# Mutating an antibody Fv against a Hymenobacter protein

The target was a T9SS type A sorting domain-containing protein from Hymenobacter, or possibly one domain of it.

Target sequence (residues named without a prefix): MALDSVSVYPNPAHIRATVAVPAVVGTTRATITLFDAQGTVVFEQPVSLLAGGSTAEVPLLGRAPGLYRVQVVAGGQRVARTLRVE

Starting Fv (heavy chain H: and light chain L:, each numbered sequentially): VH: QVQLVQSGGGVVQPRRSLRLSCAASGFTFSKTAMHWVRQAPGKGLEWVAVIAVPGGNKYYADSVKGRFTVSRDNSKNTLYLQMNSLRAEDTSVYYCARVNPDSKDGRDPFDMLDTWGQGTLVTVSS VL: QPVLTQPPSASGSPGQRVTISCSGSSSNVDIDFINWYQQLPGTAPKLLIYSNDERPSGVPDRFSGSKSGTSASLAISGLQSEDEAVYYCAALDNGIGFGVVFGGGTKLTVL

Computed backbone of the complex, before any changes:
């Protein structure tokens, strides 16, 4: 799956995290969604995908410490990563 | 005391439908993500579905996608699994389970299934 | 497709220590947060360990969990006959938002 190389760093994170999204053939947009531990959406951002891949930042300042889930959706594909916020 | 009480199981013919219920008590159901997990006779656990908070985010195993629908009625503290187009391979004990809403130190793992219902047997047989 | 691999069986004598392994790929499952479930015969699963090494209230301290790299372990010390059960590891599926992957289960026999 093209999105298998999605990474989120640093992890744990304090103020922000970076989401690296690979190029997805035939797709120019992705959506990054941050969920809390019960599945509530707390942040969502569209991202333009470039031919070499893209990065986006997820703001974490002021969010409660705990486990969050970062989801990336692009071209009908979906992946998720656990992000610890400190 | 936290409790999940299941109902709605039974014997059903292939291609028919069945709805399972899971009644919750002893916790704030509306703030709690819920899972369905099944176990075929003599086999291991297989995750089926999750419904998150407030109830708009639903995810399904590939084996049931398009056939099963998870839902919740927060006013009745009840979780449902609507199972359509049933197949013999859907024969299992079905468990509901909750994600722990009361984490230590403000942390919950997404799959900390701390309370399970007693299980409901569904048998799909012609 | 995501897989958590466990040995199908394990055994030990009363009073001994037994370990049960669980391994998976970090690209397919969230190996950073492994849970363990105990299923006694004829009963629903019970949460035994969460987040690799945390015990819920009521779980004896002779049950412990650990993780090293992409591998997790459940250890049972002071083995008792009532520990005879199937043990499952579990983790989040990285291809489904809140999907759960269970290991195949390890049947523990107390000799």
């Amino acid at each position: 799956m093209a999105l298998d190389s999605v990474s989120v760093y640093p992890n744990p994170a304090h103020i922000r995290a970076t989401v690296a999204v690979p190029a997805v053939v035939g797709t120019t947009r992705a959506t990054i969604t941050l969920f809390d531990a019960q599945g509530t959406v707390v942040f969502e951002q569209p991202v333009s995908l470039l031919a070499g891949g893209s990065t986006a930042e997820v703001p974490l300042l002021g969010r409660a410490p705990g486990l969050y889930r970062v989801q990336v959706v692009a071209g009908g594909q979906r992946v998720a990563r656990t992000l610890r916020v400190e | 005391q936290v409790q999940l009480v299941q109902s709605g199981g039974g014997v059903v013919q292939p291609r028919r439908s069945l709805r399972l219920s899971c009644a919750a008590s002893g916790f704030t159901f509306s703030k709690t993500a819920m899972h369905w997990v099944r176990q075929a006779p003599g086999k291991g656990l297989e995750w089926v579905a999750v419904i998150a908070v407030p109830g708009g985010n639903k995810y399904y195993a590939d084996s049931v996608k398009g056939r099963f629908t998870v839902s919740r009625d927060n006013s009745k503290n009840t979780l449902y699994l609507q199972m359509n187009s049933l197949r013999a391979e859907d024969t299992s004990v079905y468990y509901c389970a909750r994600v722990n809403p009361d984490s230590k130190d403000g942390r919950d793992p997404f799959d900390m299934l701390d309370t399970w219902g007693q299980g409901t047997l569904v048998t799909v047989s012609s | 497709q995501p897989v958590l691999t466990q040995p199908p069986s394990a055994s030990g004598s009363p009073g001994q220590r037994v370990t049960i392994s669980c391994s998976g790929s970090s690209s397919n499952v969230d190996i950073d947060f492994i849970n363990w479930y105990q299923q006694l015969p004829g009963t629903a699963p019970k949460l035994l360990i969460y987040s690799n090494d945390e015990r819920p209230s009521g779980v004896p301290d002779r049950f412990s969990g650990s993780k090293s790299g992409t591998s997790a372990s459940l250890a049972i010390s002071g083995l008792q006959s009532e520990d005879e059960a199937v043990y499952y590891c579990a983790a989040l599926d990285n291809g489904i938002g809140f999907g759960v992957v269970f290991g195949g289960g390890t049947k523990l026999t107390v000799l």

All structures and changes in binding described here were predicted by computation, not measured.

Trial 1. L:F33Y + L:G95E gave a better predicted binder than the starting design and became the running best. The tyrosine in CDR-L1 lay against L67 and T82, as the phenylalanine had. In CDR-L3, where glycine had only grazed R78, the glutamate rested on M1, although it also came near the like charge of D4. The added packing may have outweighed that repulsion, but neither mutation was tested alone.

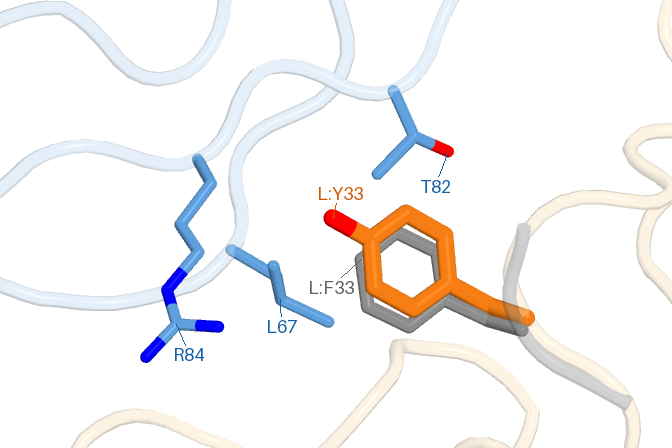
L:F33Y beside L67, T82 and R84, with the old side chain in gray, the new one in orange and target residues in blue. In every panel, a dashed line is a polar contact in that particular model; the text follows the consensus of the predictions, so the two can differ.

Trial 2. With H:F110I, predicted affinity rose, and the mutation was kept. In the running best, this CDR-H3 phenylalanine had packed only on A37, whereas isoleucine also reached L67, Y68 and R69. Elsewhere, H:N57 gained a hydrogen bond to the G39 backbone. The smaller, branched side chain probably fitted this patch better than a flat ring.

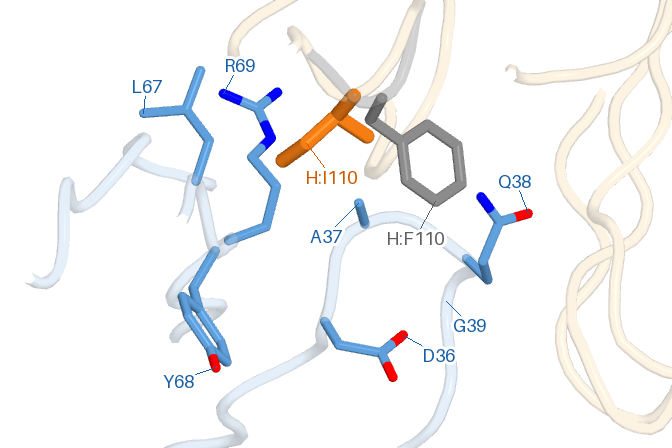
H:F110I with the target's D36–G39 loop, L67, Y68 and R69.

Trial 3. L:D30N + L:L92A was predicted to bind more weakly and was dropped. Asparagine preserved the aspartate's hydrogen bond to T82, but alanine scarcely reached R69, on which the leucine had packed. H:I110 also lost its packing on L67 and Y68. Reduced nonpolar contact was a plausible cause, though the removal of a negative charge could also have mattered.

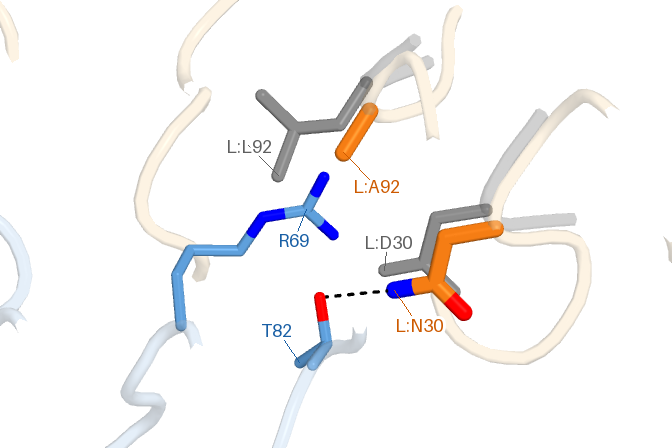
L:D30N + L:L92A near R69 and T82.

Trial 4. H:Y59F left predicted affinity about the same, so the running best retained tyrosine. Without its hydroxyl, this CDR-H2 residue lost a hydrogen bond to Q71, and its ring leaned on F35 instead of R78. Either the bond contributed little or the new aromatic contact made up for it.

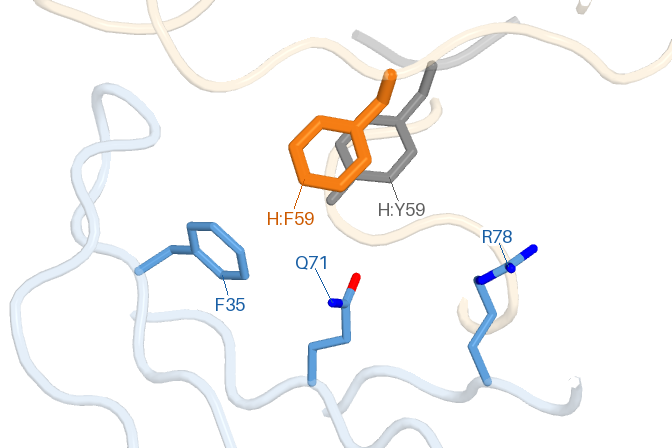
H:Y59F among F35, Q71 and R78.

Trial 5. H:P109S was predicted to bind more tightly and was carried forward. Proline had only brushed L67, while serine packed against it. The neighbouring H:I110 gained a backbone-to-backbone hydrogen bond with A37 but gave up its packing on L67, Y68 and R69. Removing proline's constraint may have let CDR-H3 settle into a more favorable backbone arrangement.

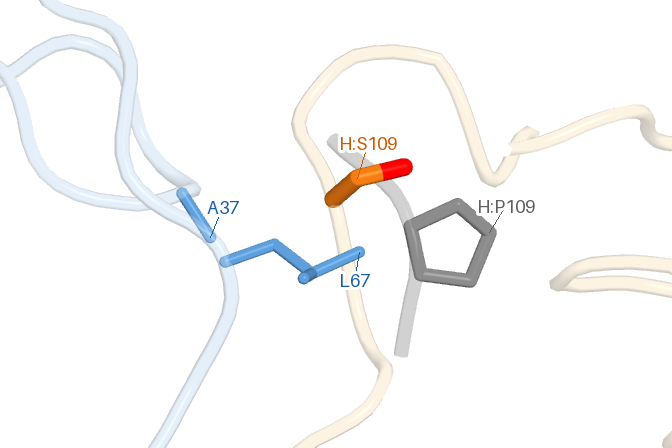
H:P109S beside A37 and L67.

Trial 6. H:P101T made a poorer predicted binder and was not kept. Threonine packed on Q38, which proline had hardly met, and CDR-H3 made new contacts, including a salt bridge from H:D108 to R84. However, H:A33 lost both its backbone hydrogen bond to Q38 and its packing there, and H:Y59 lost its bond to Q71. This proline may have supported the loops around Q38 in a way the new contacts could not replace.

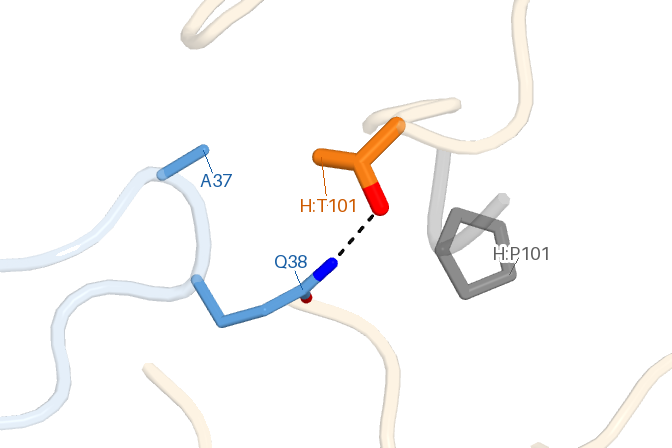
H:P101T next to A37 and Q38.

Trial 7. With L:N94Q, predicted affinity fell sharply, and asparagine stayed. Both residues paired their backbone with that of A80, but only asparagine also hydrogen-bonded to R69. The bond from H:N57 to G39 disappeared too. Glutamine carries the same amide on a chain longer by one methylene, so the result suggested that precise reach mattered at this CDR-L3 position.

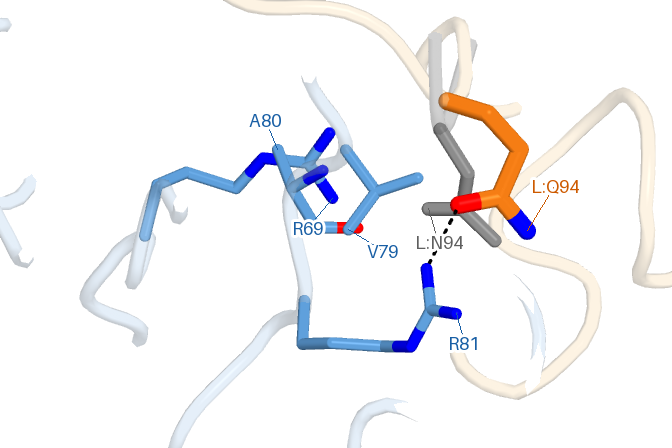
L:N94Q with R69, V79, A80 and R81.

Trial 8. H:A52V was predicted to bind far more weakly and was discarded. Like alanine, valine sat against G39. H:V53 and H:P54 made new contacts with T40, while the hydrogen bonds from H:N57 to G39 and from H:Y59 to Q71 were lost. Branching so near the backbone may have displaced CDR-H2, although these exchanges did not clearly explain so large a drop.

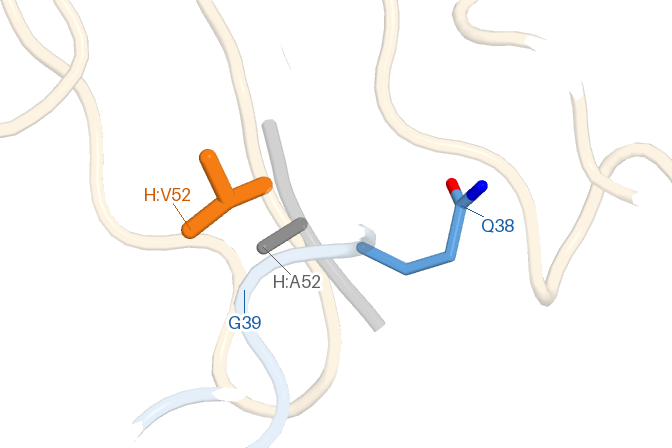
H:A52V beside Q38 and G39.

Trial 9. H:N100L + H:D108E + H:I110P + L:I96R gave a much poorer predicted binder, leaving the running best unchanged. H:L100 preserved the backbone hydrogen bond to Q38, and H:E108 gained one with L67. H:P110 packed on A37 and R69 but lost the backbone bond with A37, consistent with proline's lack of an amide hydrogen. L:R96 found no lasting contact where isoleucine had grazed R78, and CDR-H2 lost hydrogen bonds to G39 and T40. A looser hold on the target's D36–T40 loop was a likely cause, but no single mutation could be blamed.

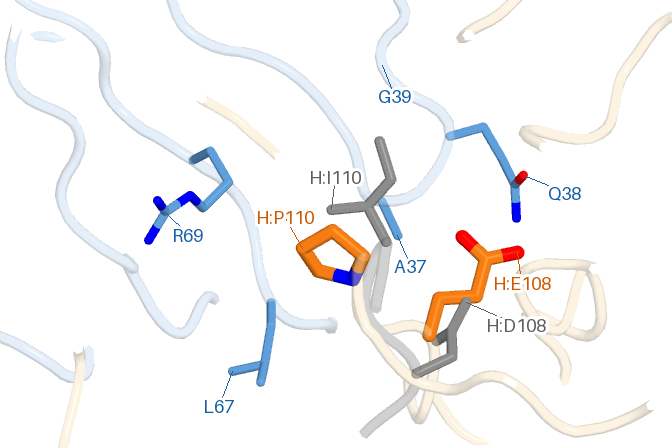
H:D108E + H:I110P with A37, Q38, G39, L67 and R69.

Trial 10. After H:T32K + H:S109N + L:L92M + L:N94S, predicted affinity fell steeply, and none was retained. The first three largely preserved their predecessors' contacts: a light touch on Q38, packing on L67 and packing on R69, respectively. L:S94 kept the backbone pairing with A80 but lost the hydrogen bond to R69, echoing trial 7. H:V99 and H:N100 also lost contacts with Q38, so the serine may have been only part of the cause.

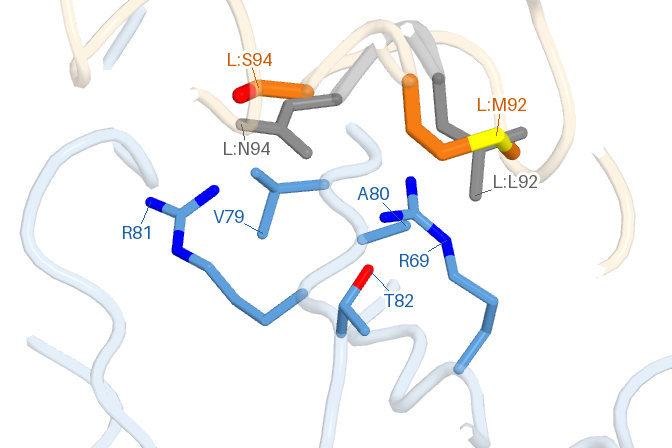
L:L92M + L:N94S near R69 and the V79–T82 strand.

Trial 11. L:L92Y produced a far poorer predicted binder and was set aside. Tyrosine packed on R69 as leucine had. The only loss was the bond from H:Y59 to Q71, which had seemed dispensable in trial 4. The contacts therefore did not explain the result, though the ring may have been too bulky for the site.

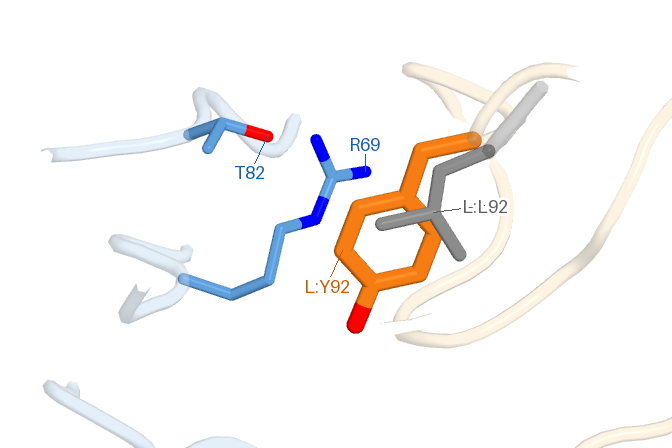
L:L92Y beside R69 and T82.

Trial 12. H:A52R + L:E95N + L:I96L + L:G97P was predicted to bind more tightly and became the running best. Where alanine had rested on G39, H:R52 also packed on Q38 and hydrogen-bonded to the A37 backbone, a reach that valine had lacked. L:N95 gave up a backbone bond to R78 but removed the negative charge near D4. L:L96 gained a backbone bond to R69, and L:P97 kept glycine's bond to R69 while adding packing on F35. Elsewhere, L:Y33 bonded to R84 and H:I110 returned to L67 and R69, while H:A33 released Q38 and H:Y59 released Q71. Charge relief, packing and new hydrogen bonds could all have helped, but their shares could not be separated.

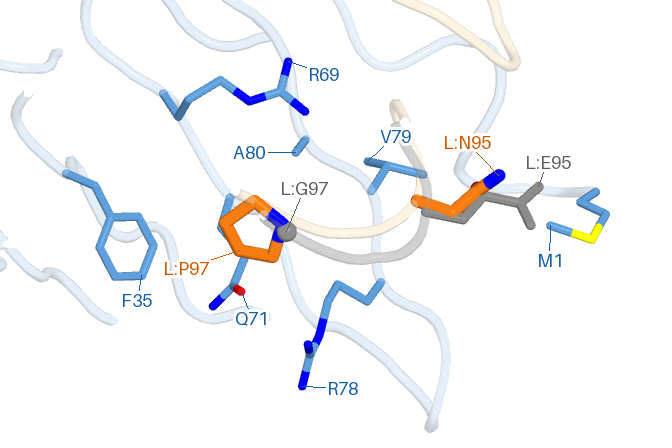
L:E95N + L:G97P with target residues including M1, F35, R69 and R78.

Trial 13. With H:G55E + L:D93N, predicted affinity rose, and both mutations were carried forward. Neither glycine nor glutamate at H:55 made a stable target contact, and L:N93 made the same backbone hydrogen bond to R69 as aspartate. H:P54 came to rest on G39, but H:R52 lost its packing on Q38 and G39, and H:V53 lost its backbone pairing with Q38. These contacts offered no clear reason for the gain.

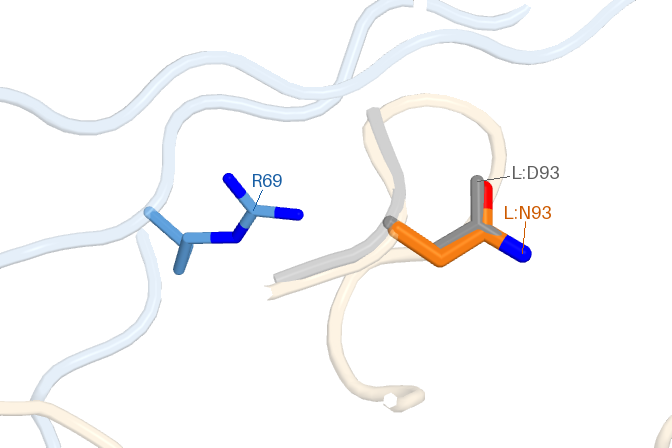
L:D93N next to R69.

Trial 14. H:Y59R + H:S109T was predicted to bind much more weakly and was rejected. Tyrosine had lightly touched F35 and R78, whereas arginine brushed only F35, and threonine lost what little contact serine still had with L67. Although H:R52 gained contacts with Q38, H:P54 came away from G39 and T40, and L:L96 lost its bond to R69. A positive charge near R78 may have been unfavorable, but the threonine could also have contributed.

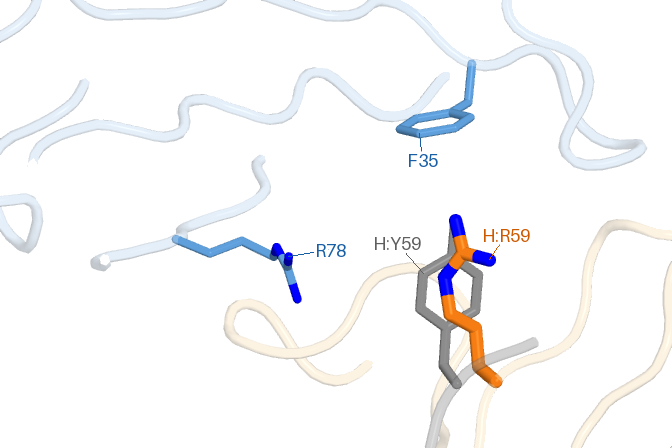
H:Y59R near F35 and R78.

Trial 15. L:N94D made a poorer predicted binder and was not adopted. Aspartate retained the backbone bond and packing with A80, and replaced the hydrogen bond to R69 with salt bridges to R69 and R81. Such pairs look attractive, but the cost of stripping water from a carboxylate may have exceeded their benefit.

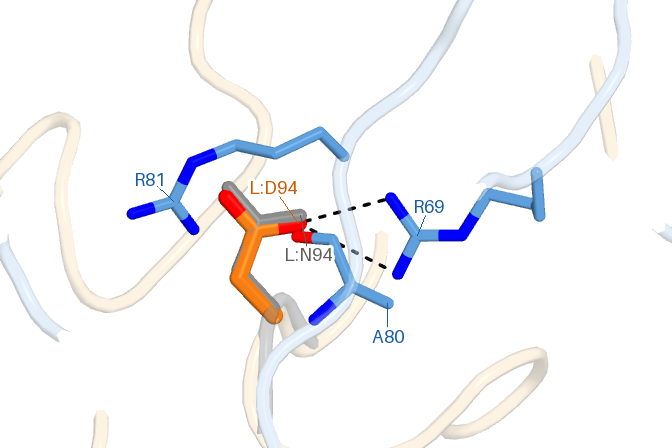
L:N94D with R69, A80 and R81.

The design from trial 13 was the best overall and a far better predicted binder than the start. It carried H:A52R + H:G55E + H:P109S + H:F110I + L:F33Y + L:D93N + L:G95N + L:I96L + L:G97P.

Final sequence: VH: QVQLVQSGGGVVQPRRSLRLSCAASGFTFSKTAMHWVRQAPGKGLEWVAVIRVPEGNKYYADSVKGRFTVSRDNSKNTLYLQMNSLRAEDTSVYYCARVNPDSKDGRDSIDMLDTWGQGTLVTVSS VL: QPVLTQPPSASGSPGQRVTISCSGSSSNVDIDYINWYQQLPGTAPKLLIYSNDERPSGVPDRFSGSKSGTSASLAISGLQSEDEAVYYCAALNNNLPFGVVFGGGTKLTVL

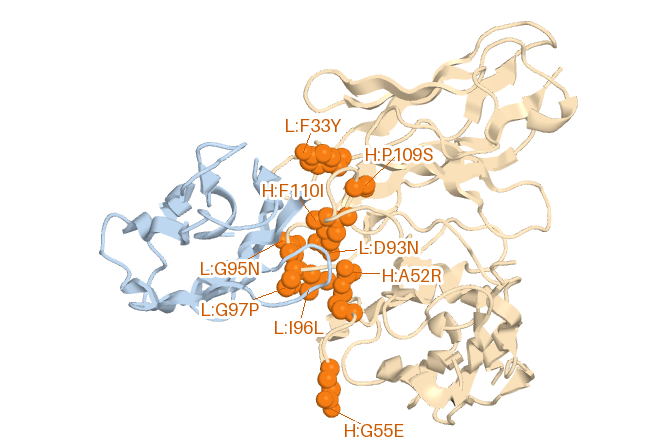
The final complex, with the target in pale blue, the binder in pale orange and side chains that differ from the start as orange spheres.

The predictions favored a binder that surrounded R69 with CDR-L3, using backbone hydrogen bonds from L:N93, L:L96 and L:P97 and nonpolar packing from L:L92 and L:F98. The clearest preference was for asparagine at L:94, a short neutral amide that reached R69 while its backbone paired with A80. Around L67, they favored a branched aliphatic residue at H:110 and serine over proline at H:109, alongside an aromatic ring at L:33. At the D36–T40 loop, the best design bonded to the target backbone through H:R52 and H:N57 and retained proline at H:101. Single mutations argued against a longer or charged residue at L:94, tyrosine at L:92 and valine at H:52. Combined mutations argued, less certainly, against alanine at L:92, proline at H:110 and arginine at H:59.